The target is an archaeal protein with a PF0610-like, rubredoxin-like zinc beta-ribbon domain: MTRCRDIIELLSKQAMTLRELAEWFHADTKELLIDLEHISQIIKPGKLVMDPSVCRTCGYVFKDRENRRRPSKCPKCKAEKVSEPVFSIEI

The starting binder is an antibody Fv: VH: EVQLVESGGGLVQPGGSLRLSCAASGFTFSKSYIHWVRQAPGKGLEWVAYIEVAKNEKYYADSVKGRFTISADTSKNTAYLQMNSLRAEDTAVYYCARTRGRYNRWLGRLDYWGQGTLVTVSS VL: DIQMTQSPSSLSASVGDRVTITCRASQSIDVDLAWYQQKPGKAPKLLIYSASVLRSGVPSRFSGSRSGTDFTLTISSLQPEDFATYYCQQGYNSEGWTFGQGTKVEIK

The two are predicted to dock like this:
Amino acid sequence: MTRCRDIIELLSKQAMTLRELAEWFHADTKELLIDLEHISQIIKPGKLVMDPSVCRTCGYVFKDRENRRRPSKCPKCKAEKVSEPVFSIEI
Amino acid sequence: EVQLVESGGGLVQPGGSLRLSCAASGFTFSKSYIHWVRQAPGKGLEWVAYIEVAKNEKYYADSVKGRFTISADTSKNTAYLQMNSLRAEDTAVYYCARTRGRYNRWLGRLDYWGQGTLVTVSS
Amino acid sequence: DIQMTQSPSSLSASVGDRVTITCRASQSIDVDLAWYQQKPGKAPKLLIYSASVLRSGVPSRFSGSRSGTDFTLTISSLQPEDFATYYCQQGYNSEGWTFGQGTKVEIK
């Protein structure tokens, strides 16, 4: 997939959210989640890095490393101010 | 591996000048932010300046504005801090450190630091 | 010009103690707060970013939290290697970043 190669190159140069990747590639976020999962399994050398979502109100860290979607609500304080996960590639 | 190596520190008289270098390797220098942070003996950390390398955009702390100039040479993967009109209170260990870029912003942290270079301003 | 007020300036604790260090921003900085550890003669080392996210390789006894403009670094069970000075840092403003004045942690 040529899009996976382009994602790898782009994330090697700068960190981006899923929404920003969707805007860049004019693609559905569901397609990009599949791409990111594929990249996470095949990339060597290098590593797909995800800065996790945090609650902007209390600082709760969403530690589910397998879920790359933005959570809607903090389980600790119930606030809906949750940051988007940010992706990059460290080679 | 990511590395930052400072050089150019030394002893200089008040009113003198000195240029520090920060040699970078192991990352895309042109897409990064390079910071200078200093620490006077026995004191805390003080942010001095940064450069957004891609855009050649520079920002300075008020304490050094007009006297210090940050710059970068992408062909050498090196950032510089030109320090003019040096004062005794500029005596410090000077660190360079990097911030990775984020689309339309930065990652608000200094994830890699150099070892520091000592600048002493004394008669 | 965002000021970061860090407290205490120093503390002494025993191995195994829970240690809490606080940092207050003079205005909202969202979650753009990092914590650093510095040992004598060494460069600072990033521990926590985005207020509460541990950097890879940092022991889980370190944690960070936020309440409004108040930020907290906690060491749940102090270890001998945690003897160091700790700094908070805001990375919110494009015109300049600032550090807290530091907290020296001494182990009895």

HC and LC mark the binder's heavy and light chains, each numbered sequentially rather than by an antibody scheme; residues without either label belong to the target. Nothing here is measured: all structures and outcomes come from computational prediction.

The site has two parts. HC CDR-H3 lies against the Gln14 to Met16 loop and the helical residues Glu20 and Trp24, with HC CDR-H1 nearby at Lys13. The LC covers Asp51, on a strand, and the loop from Pro52 to Val61, which includes Arg56. The starting design is the first lead.

## Candidate 1: LC D32Y

LC Asp32, in CDR-L1, has no consistent target contact, and this substitution replaces it with a large aromatic ring. The candidate is expected to be a much weaker binder. The model cannot settle on a placement for it. Lost contacts do not explain this; tyrosine may crowd the loop, or the aspartate may help indirectly through its charge.

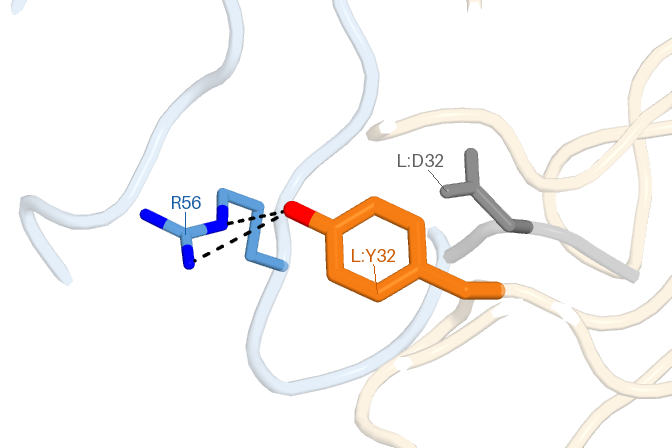
LC D32Y near Arg56, with the old side chain in gray, the new one in orange and target residues in blue. The close-ups each come from a single predicted structure, whose polar contacts are dashed; the text counts only contacts that most of the models share.

## Candidate 2: LC V31A

LC Val31, also in CDR-L1, rests against Arg56, and alanine shortens it to a methyl group. The modelled interaction gets weaker. No reliable binding geometry emerges, suggesting that the long side chain of Arg56 needs some nonpolar bulk to lean on.

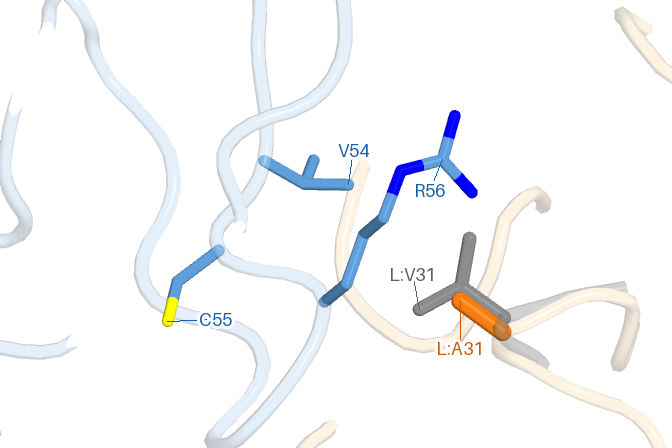
LC V31A beside Val54, Cys55 and Arg56, with the variant overlaid on the earlier design's pose.

## Candidate 3: LC D30N

LC Asp30 in CDR-L1 forms a salt bridge with Arg56; asparagine keeps its shape without the charge. The substitution is predicted to be neutral, and the lead is unchanged. LC Asn30 only grazes Cys55, Arg56 and Gly59, and the binder shifts. CDR-H3 loses its backbone hydrogen bonds to Ala15, while LC Arg55 pairs with Glu90 and HC Thr28 bonds backbone to backbone with Lys13. These gains may offset the losses.

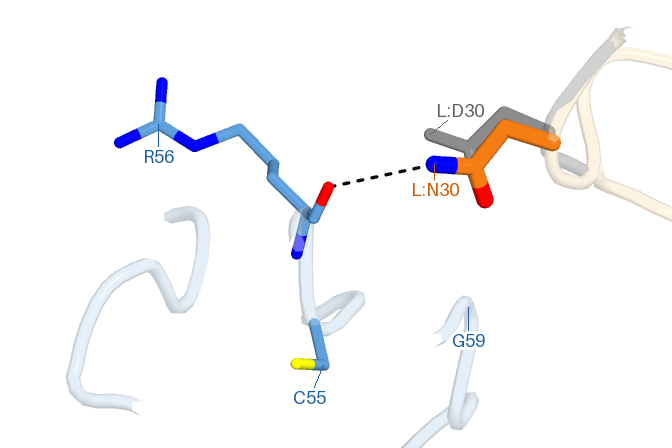
LC D30N with Cys55, Arg56 and Gly59, the old binder overlaid on the new pose.

## Candidate 4: HC R102S and LC V31T

HC Arg102 in CDR-H3 touches Ala15 and Val86 and forms a salt bridge with Glu20, while LC Val31 contacts Arg56. Both become small hydroxyl-bearing residues. This candidate is predicted to bind far more weakly. Its position on the target is uncertain. Serine cannot supply the salt bridge and threonine makes a nonpolar contact more polar, so either could be responsible.

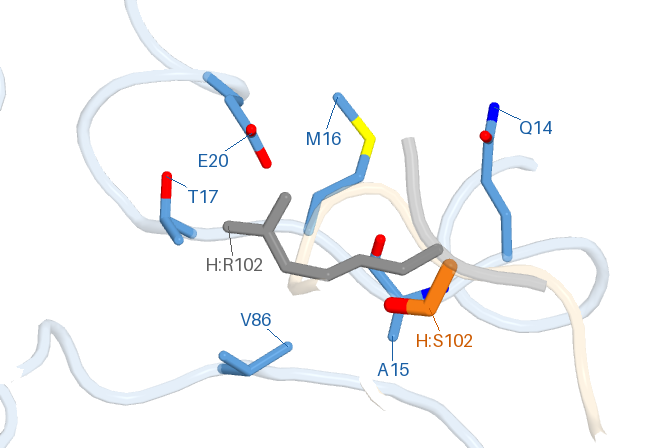
HC R102S near Gln14 to Thr17, Glu20 and Val86, with the variant overlaid on the earlier design's pose.

## Candidate 5: HC K31Y and LC V31I

HC Lys31 in CDR-H1 lies against Lys13, and LC Val31 against Arg56. The modelled interaction gets stronger, making this the current lead. HC Tyr31 keeps the Lys13 contact without placing one positive charge beside another. LC Ile31 keeps Arg56 and also reaches Val54, consistent with the preference for nonpolar bulk suggested by alanine. The benefit cannot be assigned to either substitution alone.

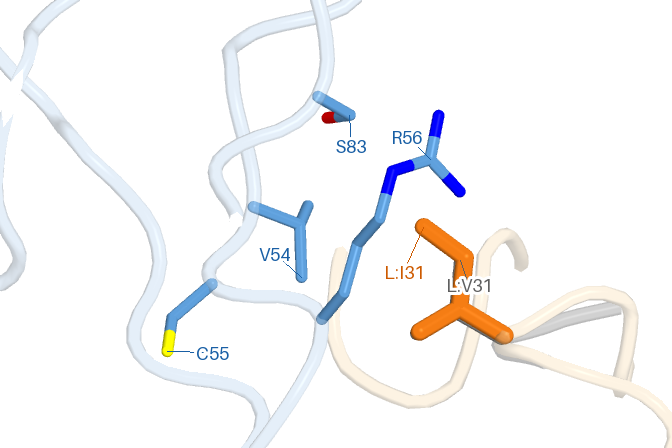
LC V31I among Val54, Cys55, Arg56 and Ser83.

## Candidate 6: LC V53H

LC Val53 in CDR-L2 sits against Pro52 and Val61, and histidine puts a polar ring in its place. The substitution is predicted to be strongly deleterious. The model finds no dependable arrangement for the complex. Histidine is probably too large or too polar for this small hydrophobic patch.

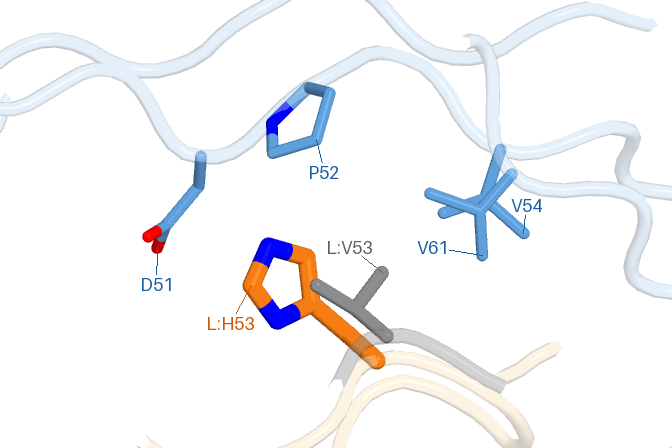
LC V53H beside Asp51, Pro52, Val54 and Val61.

## Candidate 7: LC S50K

LC Ser50 in CDR-L2 only brushes Val54; lysine adds length and a positive charge. A much weaker binder is expected. Yet LC Lys50 forms a salt bridge with Asp51 and a hydrogen bond to the Pro52 backbone, so the contacts do not explain the result. Asp51 already has HC Arg109 and LC Tyr49 as partners, and confining another charge there may cost more than it returns.

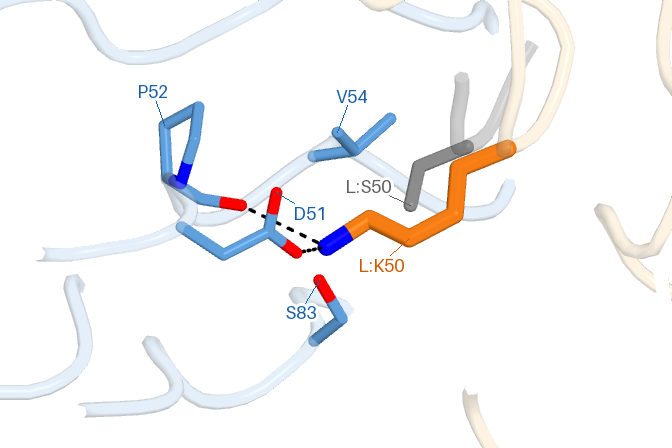
LC S50K with Asp51, Pro52, Val54 and Ser83.

## Candidate 8: HC R102F and HC Y103D

In the current lead, HC Arg102 contacts Ala15 and pairs with Glu20. HC Tyr103 lies across Gln14, Met16, Glu20 and Trp24, with its backbone hydrogen-bonded to that of Ala15. Replacing both is predicted to be deleterious. HC Phe102 touches Gln14 instead, and HC Asp103 makes no lasting contact. The pair removes a salt bridge and a broad aromatic surface while bringing a negative charge toward Glu20, any of which could matter.

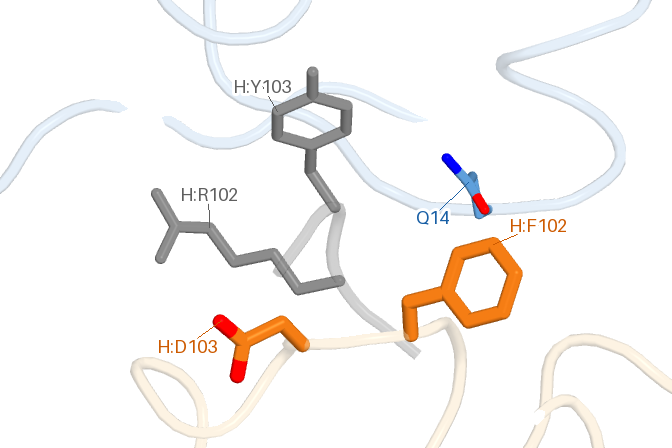
HC R102F and Y103D with Gln14, the old binder overlaid on the new pose.

## Candidate 9: HC T28I and LC V53I

HC Thr28 in CDR-H1 has no regular target partner, whereas LC Val53 contacts Pro52 and Val61. With isoleucine at both, the candidate is predicted to bind more weakly. It adopts a different pose, in which HC Ile28 meets Gln14 and Trp24 and hydrogen-bonds through its backbone to Gln14, while LC Ile53 only skims Val54. As with histidine, position 53 may lack room, although HC Ile28 could equally drive the move.

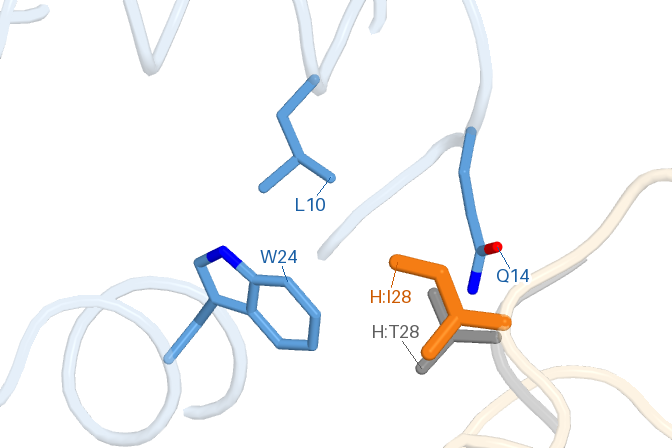
HC T28I with Leu10, Gln14 and Trp24, the old binder overlaid on the new pose.

## Candidate 10: HC T28A and LC G96A

Neither HC Thr28 nor LC Gly96, in CDR-L3, engages the target consistently. The two alanines together are predicted to be beneficial, and the candidate becomes the current lead. HC Ala28 lightly touches Ser12, LC Ala96 stays clear of the target, and LC Asp30 adds close packing with Arg56. These modest changes explain little. A smaller HC residue 28 might ease the approach, or replacing glycine might stiffen CDR-L3.

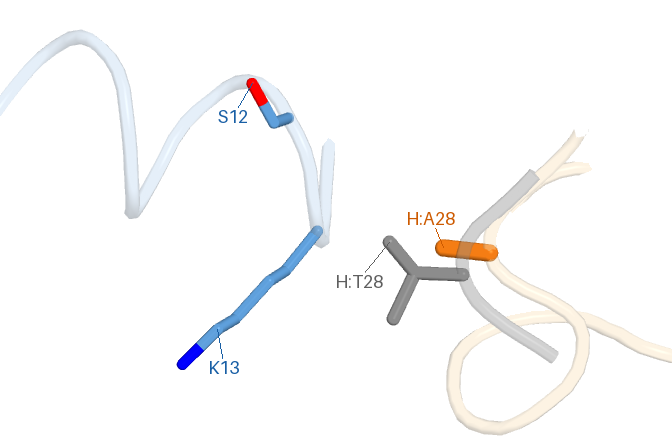
HC T28A next to Ser12 and Lys13.

## Candidate 11: HC A54L

HC Ala54 in CDR-H2 makes no sustained target contact, and leucine enlarges it. The candidate is expected to be a stronger binder and takes over as the current lead. HC Leu54 does not engage the target either, but HC Ala28 now meets Lys13 and HC Tyr31 reaches Gln14. HC Arg100 gains contact with Ser88 and loses a hydrogen bond to the Ser12 backbone. The effect appears indirect, perhaps through the positioning of neighbouring loops.

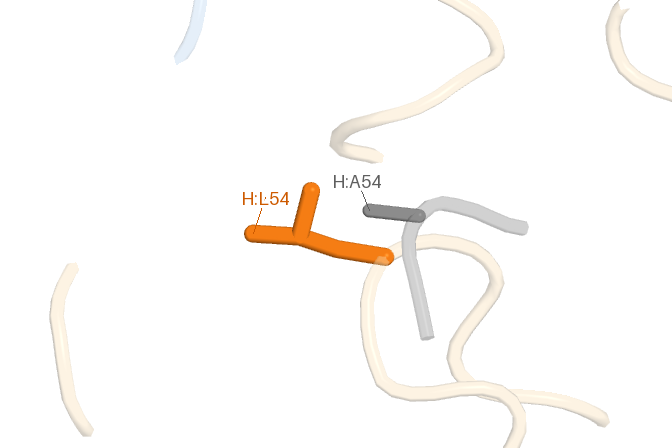
HC A54L, with no target residue close enough to be drawn.

## Candidate 12: HC Y103S

Serine removes the HC Tyr103 ring that spans Gln14, Met16, Glu20 and Trp24. The modelled interaction gets weaker. HC Ser103 has only a hydrogen bond from its backbone to Gln14, and the bond to Ala15 is gone. HC Arg102 leaves Val86 and comes near the like-charged Arg19. The ring probably both covers this surface and holds CDR-H3 in register.

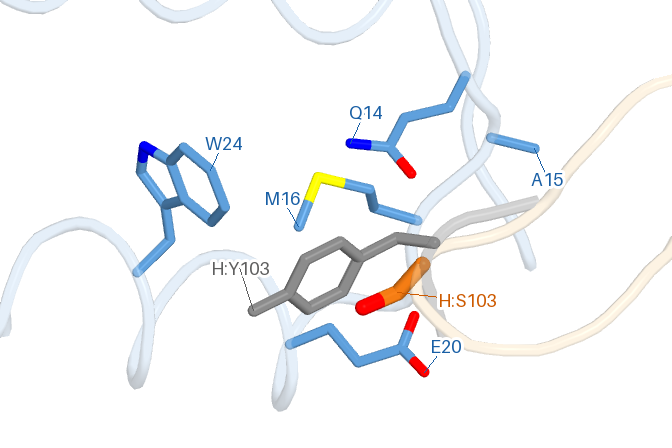
HC Y103S with Gln14, Ala15, Met16, Glu20 and Trp24.

## Candidate 13: HC R105G and LC S52A

HC Arg105 in CDR-H3 has only a marginal contact with Glu20. LC Ser52 in CDR-L2 sits against Gly59 and hydrogen-bonds to its backbone. Predicted binding is essentially unchanged, so the current lead stays. HC Gly105 is out of contact, and LC Ala52 merely brushes Gly59 and Val61. HC Asn104, however, now touches and hydrogen-bonds to Glu20, which may compensate for the lost serine bond.

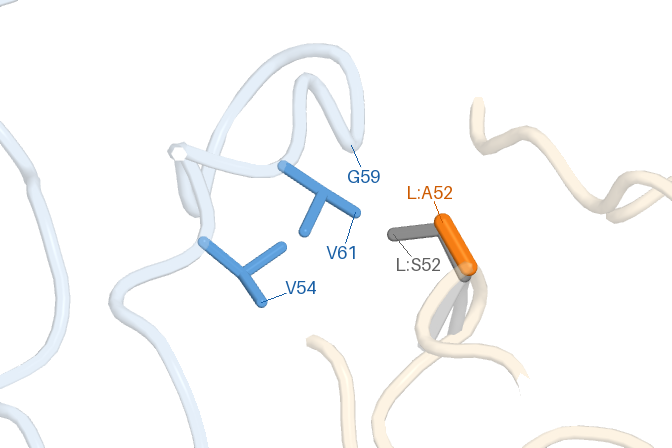
LC S52A beside Val54, Gly59 and Val61.

## Candidate 14: LC S52Q

Glutamine offers a longer polar side chain where LC Ser52 bonds to the Gly59 backbone. This substitution is predicted to be deleterious. LC Gln52 preserves both the bond and the packing, but LC Arg66 loses its backbone hydrogen bond with Cys58, and LC Asp30 its close packing with Arg56. The extra length may push the LC slightly off this loop.

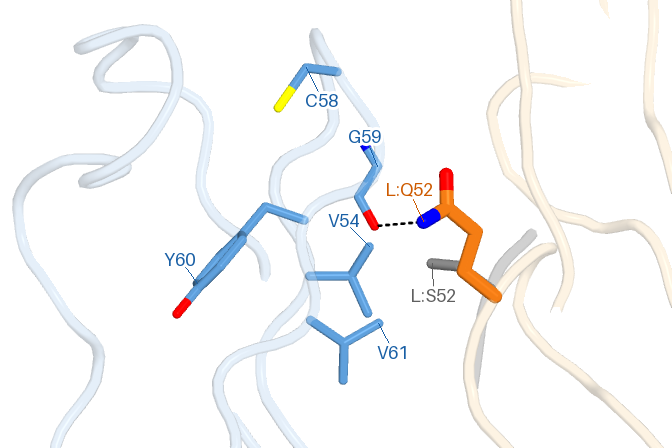
LC S52Q with Val54, Cys58, Gly59, Tyr60 and Val61.

## Candidate 15: HC L110F

HC Leu110 in CDR-H3 has no steady partner on the target, and phenylalanine makes it bulkier. The candidate is predicted to bind more weakly. HC Phe110 remains away from the target, but HC Tyr31 loses Gln14 and HC Arg102 loses Val86. HC Arg100 exchanges packing for a hydrogen bond at Ser88, and HC Leu107 gains Ala15. The ring may alter how CDR-H3 is supported.

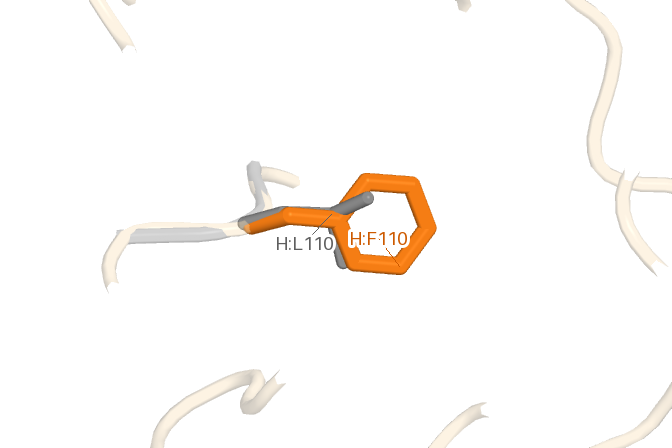
HC L110F, with no target residue near enough to be shown.

## Candidate 16: HC Y103F and LC S52A

Each substitution removes a hydroxyl: one from HC Tyr103, on the Gln14, Met16, Glu20 and Trp24 surface, and one from LC Ser52, bonded to Gly59. The result is expected to be a weaker binder and is not carried forward. HC Phe103 keeps its other contacts but loses Gln14. LC Ala52 touches Gly59 without the hydrogen bond, and LC Arg66 loses its bond with Cys58. Candidate 13 tolerates LC S52A, which hints that the tyrosine hydroxyl matters, but compensation there leaves the question open.

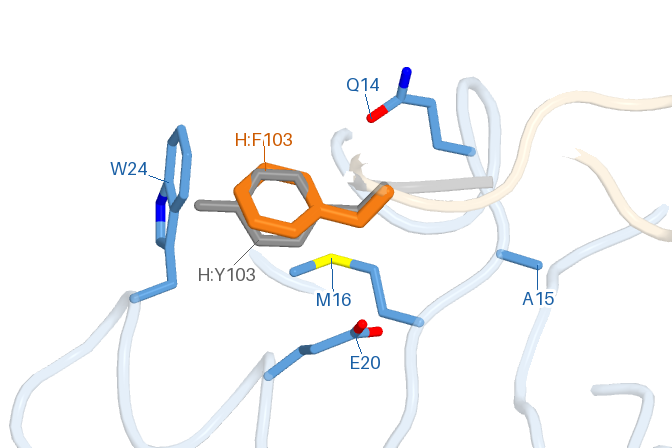
HC Y103F with Gln14, Ala15, Met16, Glu20 and Trp24.

## What the predictions favor

The best design is candidate 11, which combines HC T28A, K31Y and A54L with LC V31I and G96A: VH: EVQLVESGGGLVQPGGSLRLSCAASGFAFSYSYIHWVRQAPGKGLEWVAYIEVLKNEKYYADSVKGRFTISADTSKNTAYLQMNSLRAEDTAVYYCARTRGRYNRWLGRLDYWGQGTLVTVSS VL: DIQMTQSPSSLSASVGDRVTITCRASQSIDIDLAWYQQKPGKAPKLLIYSASVLRSGVPSRFSGSRSGTDFTLTISSLQPEDFATYYCQQGYNSEAWTFGQGTKVEIK

It is predicted to bind far more tightly than the starting design, and its interface is modelled with confidence.

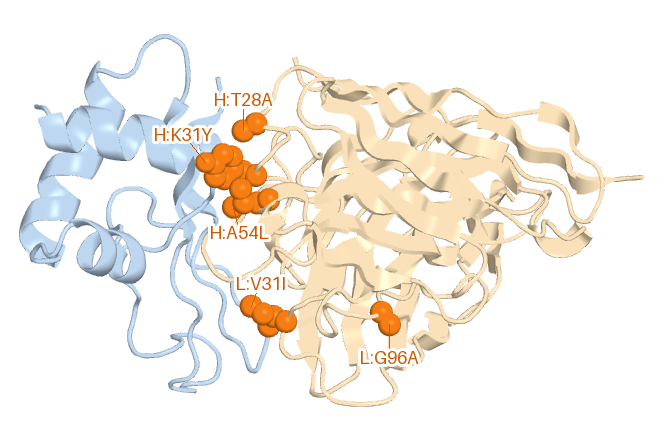
The final complex, with the target in pale blue, the binder in pale orange and side chains that differ from the start as orange spheres.

On the HC side, the predictions favor tyrosine at 103 across Gln14, Met16, Glu20 and Trp24, and arginine at 102 to pair with Glu20, although the latter is only ever replaced alongside another residue. The backbones of HC Gly101 and Tyr103 bond to Ala15, and HC Arg100 bonds to the backbones of Leu11 and Ile89. Near Lys13, the favored designs carry a small residue at HC 28 and an uncharged aromatic at HC 31.

On the LC side, they favor a branched nonpolar residue at 31 against Val54 and Arg56, valine at 53 against Pro52 and Val61, and small residues at 50 and 52. HC Arg109 and LC Tyr49 serve Asp51, while LC Arg66 holds the backbone at Arg56 and Cys58. The salt bridge from LC Asp30 can be given up without a predicted penalty, but the pose shifts.

The changes to avoid are shrinking HC 103 or LC 31, enlarging CDR-L2 side chains, even when they form hydrogen bonds, and adding another positive charge at Asp51. Positions away from the target also count: the predictions favor leucine at HC 54 but disfavor aromatic rings at LC 32 and HC 110.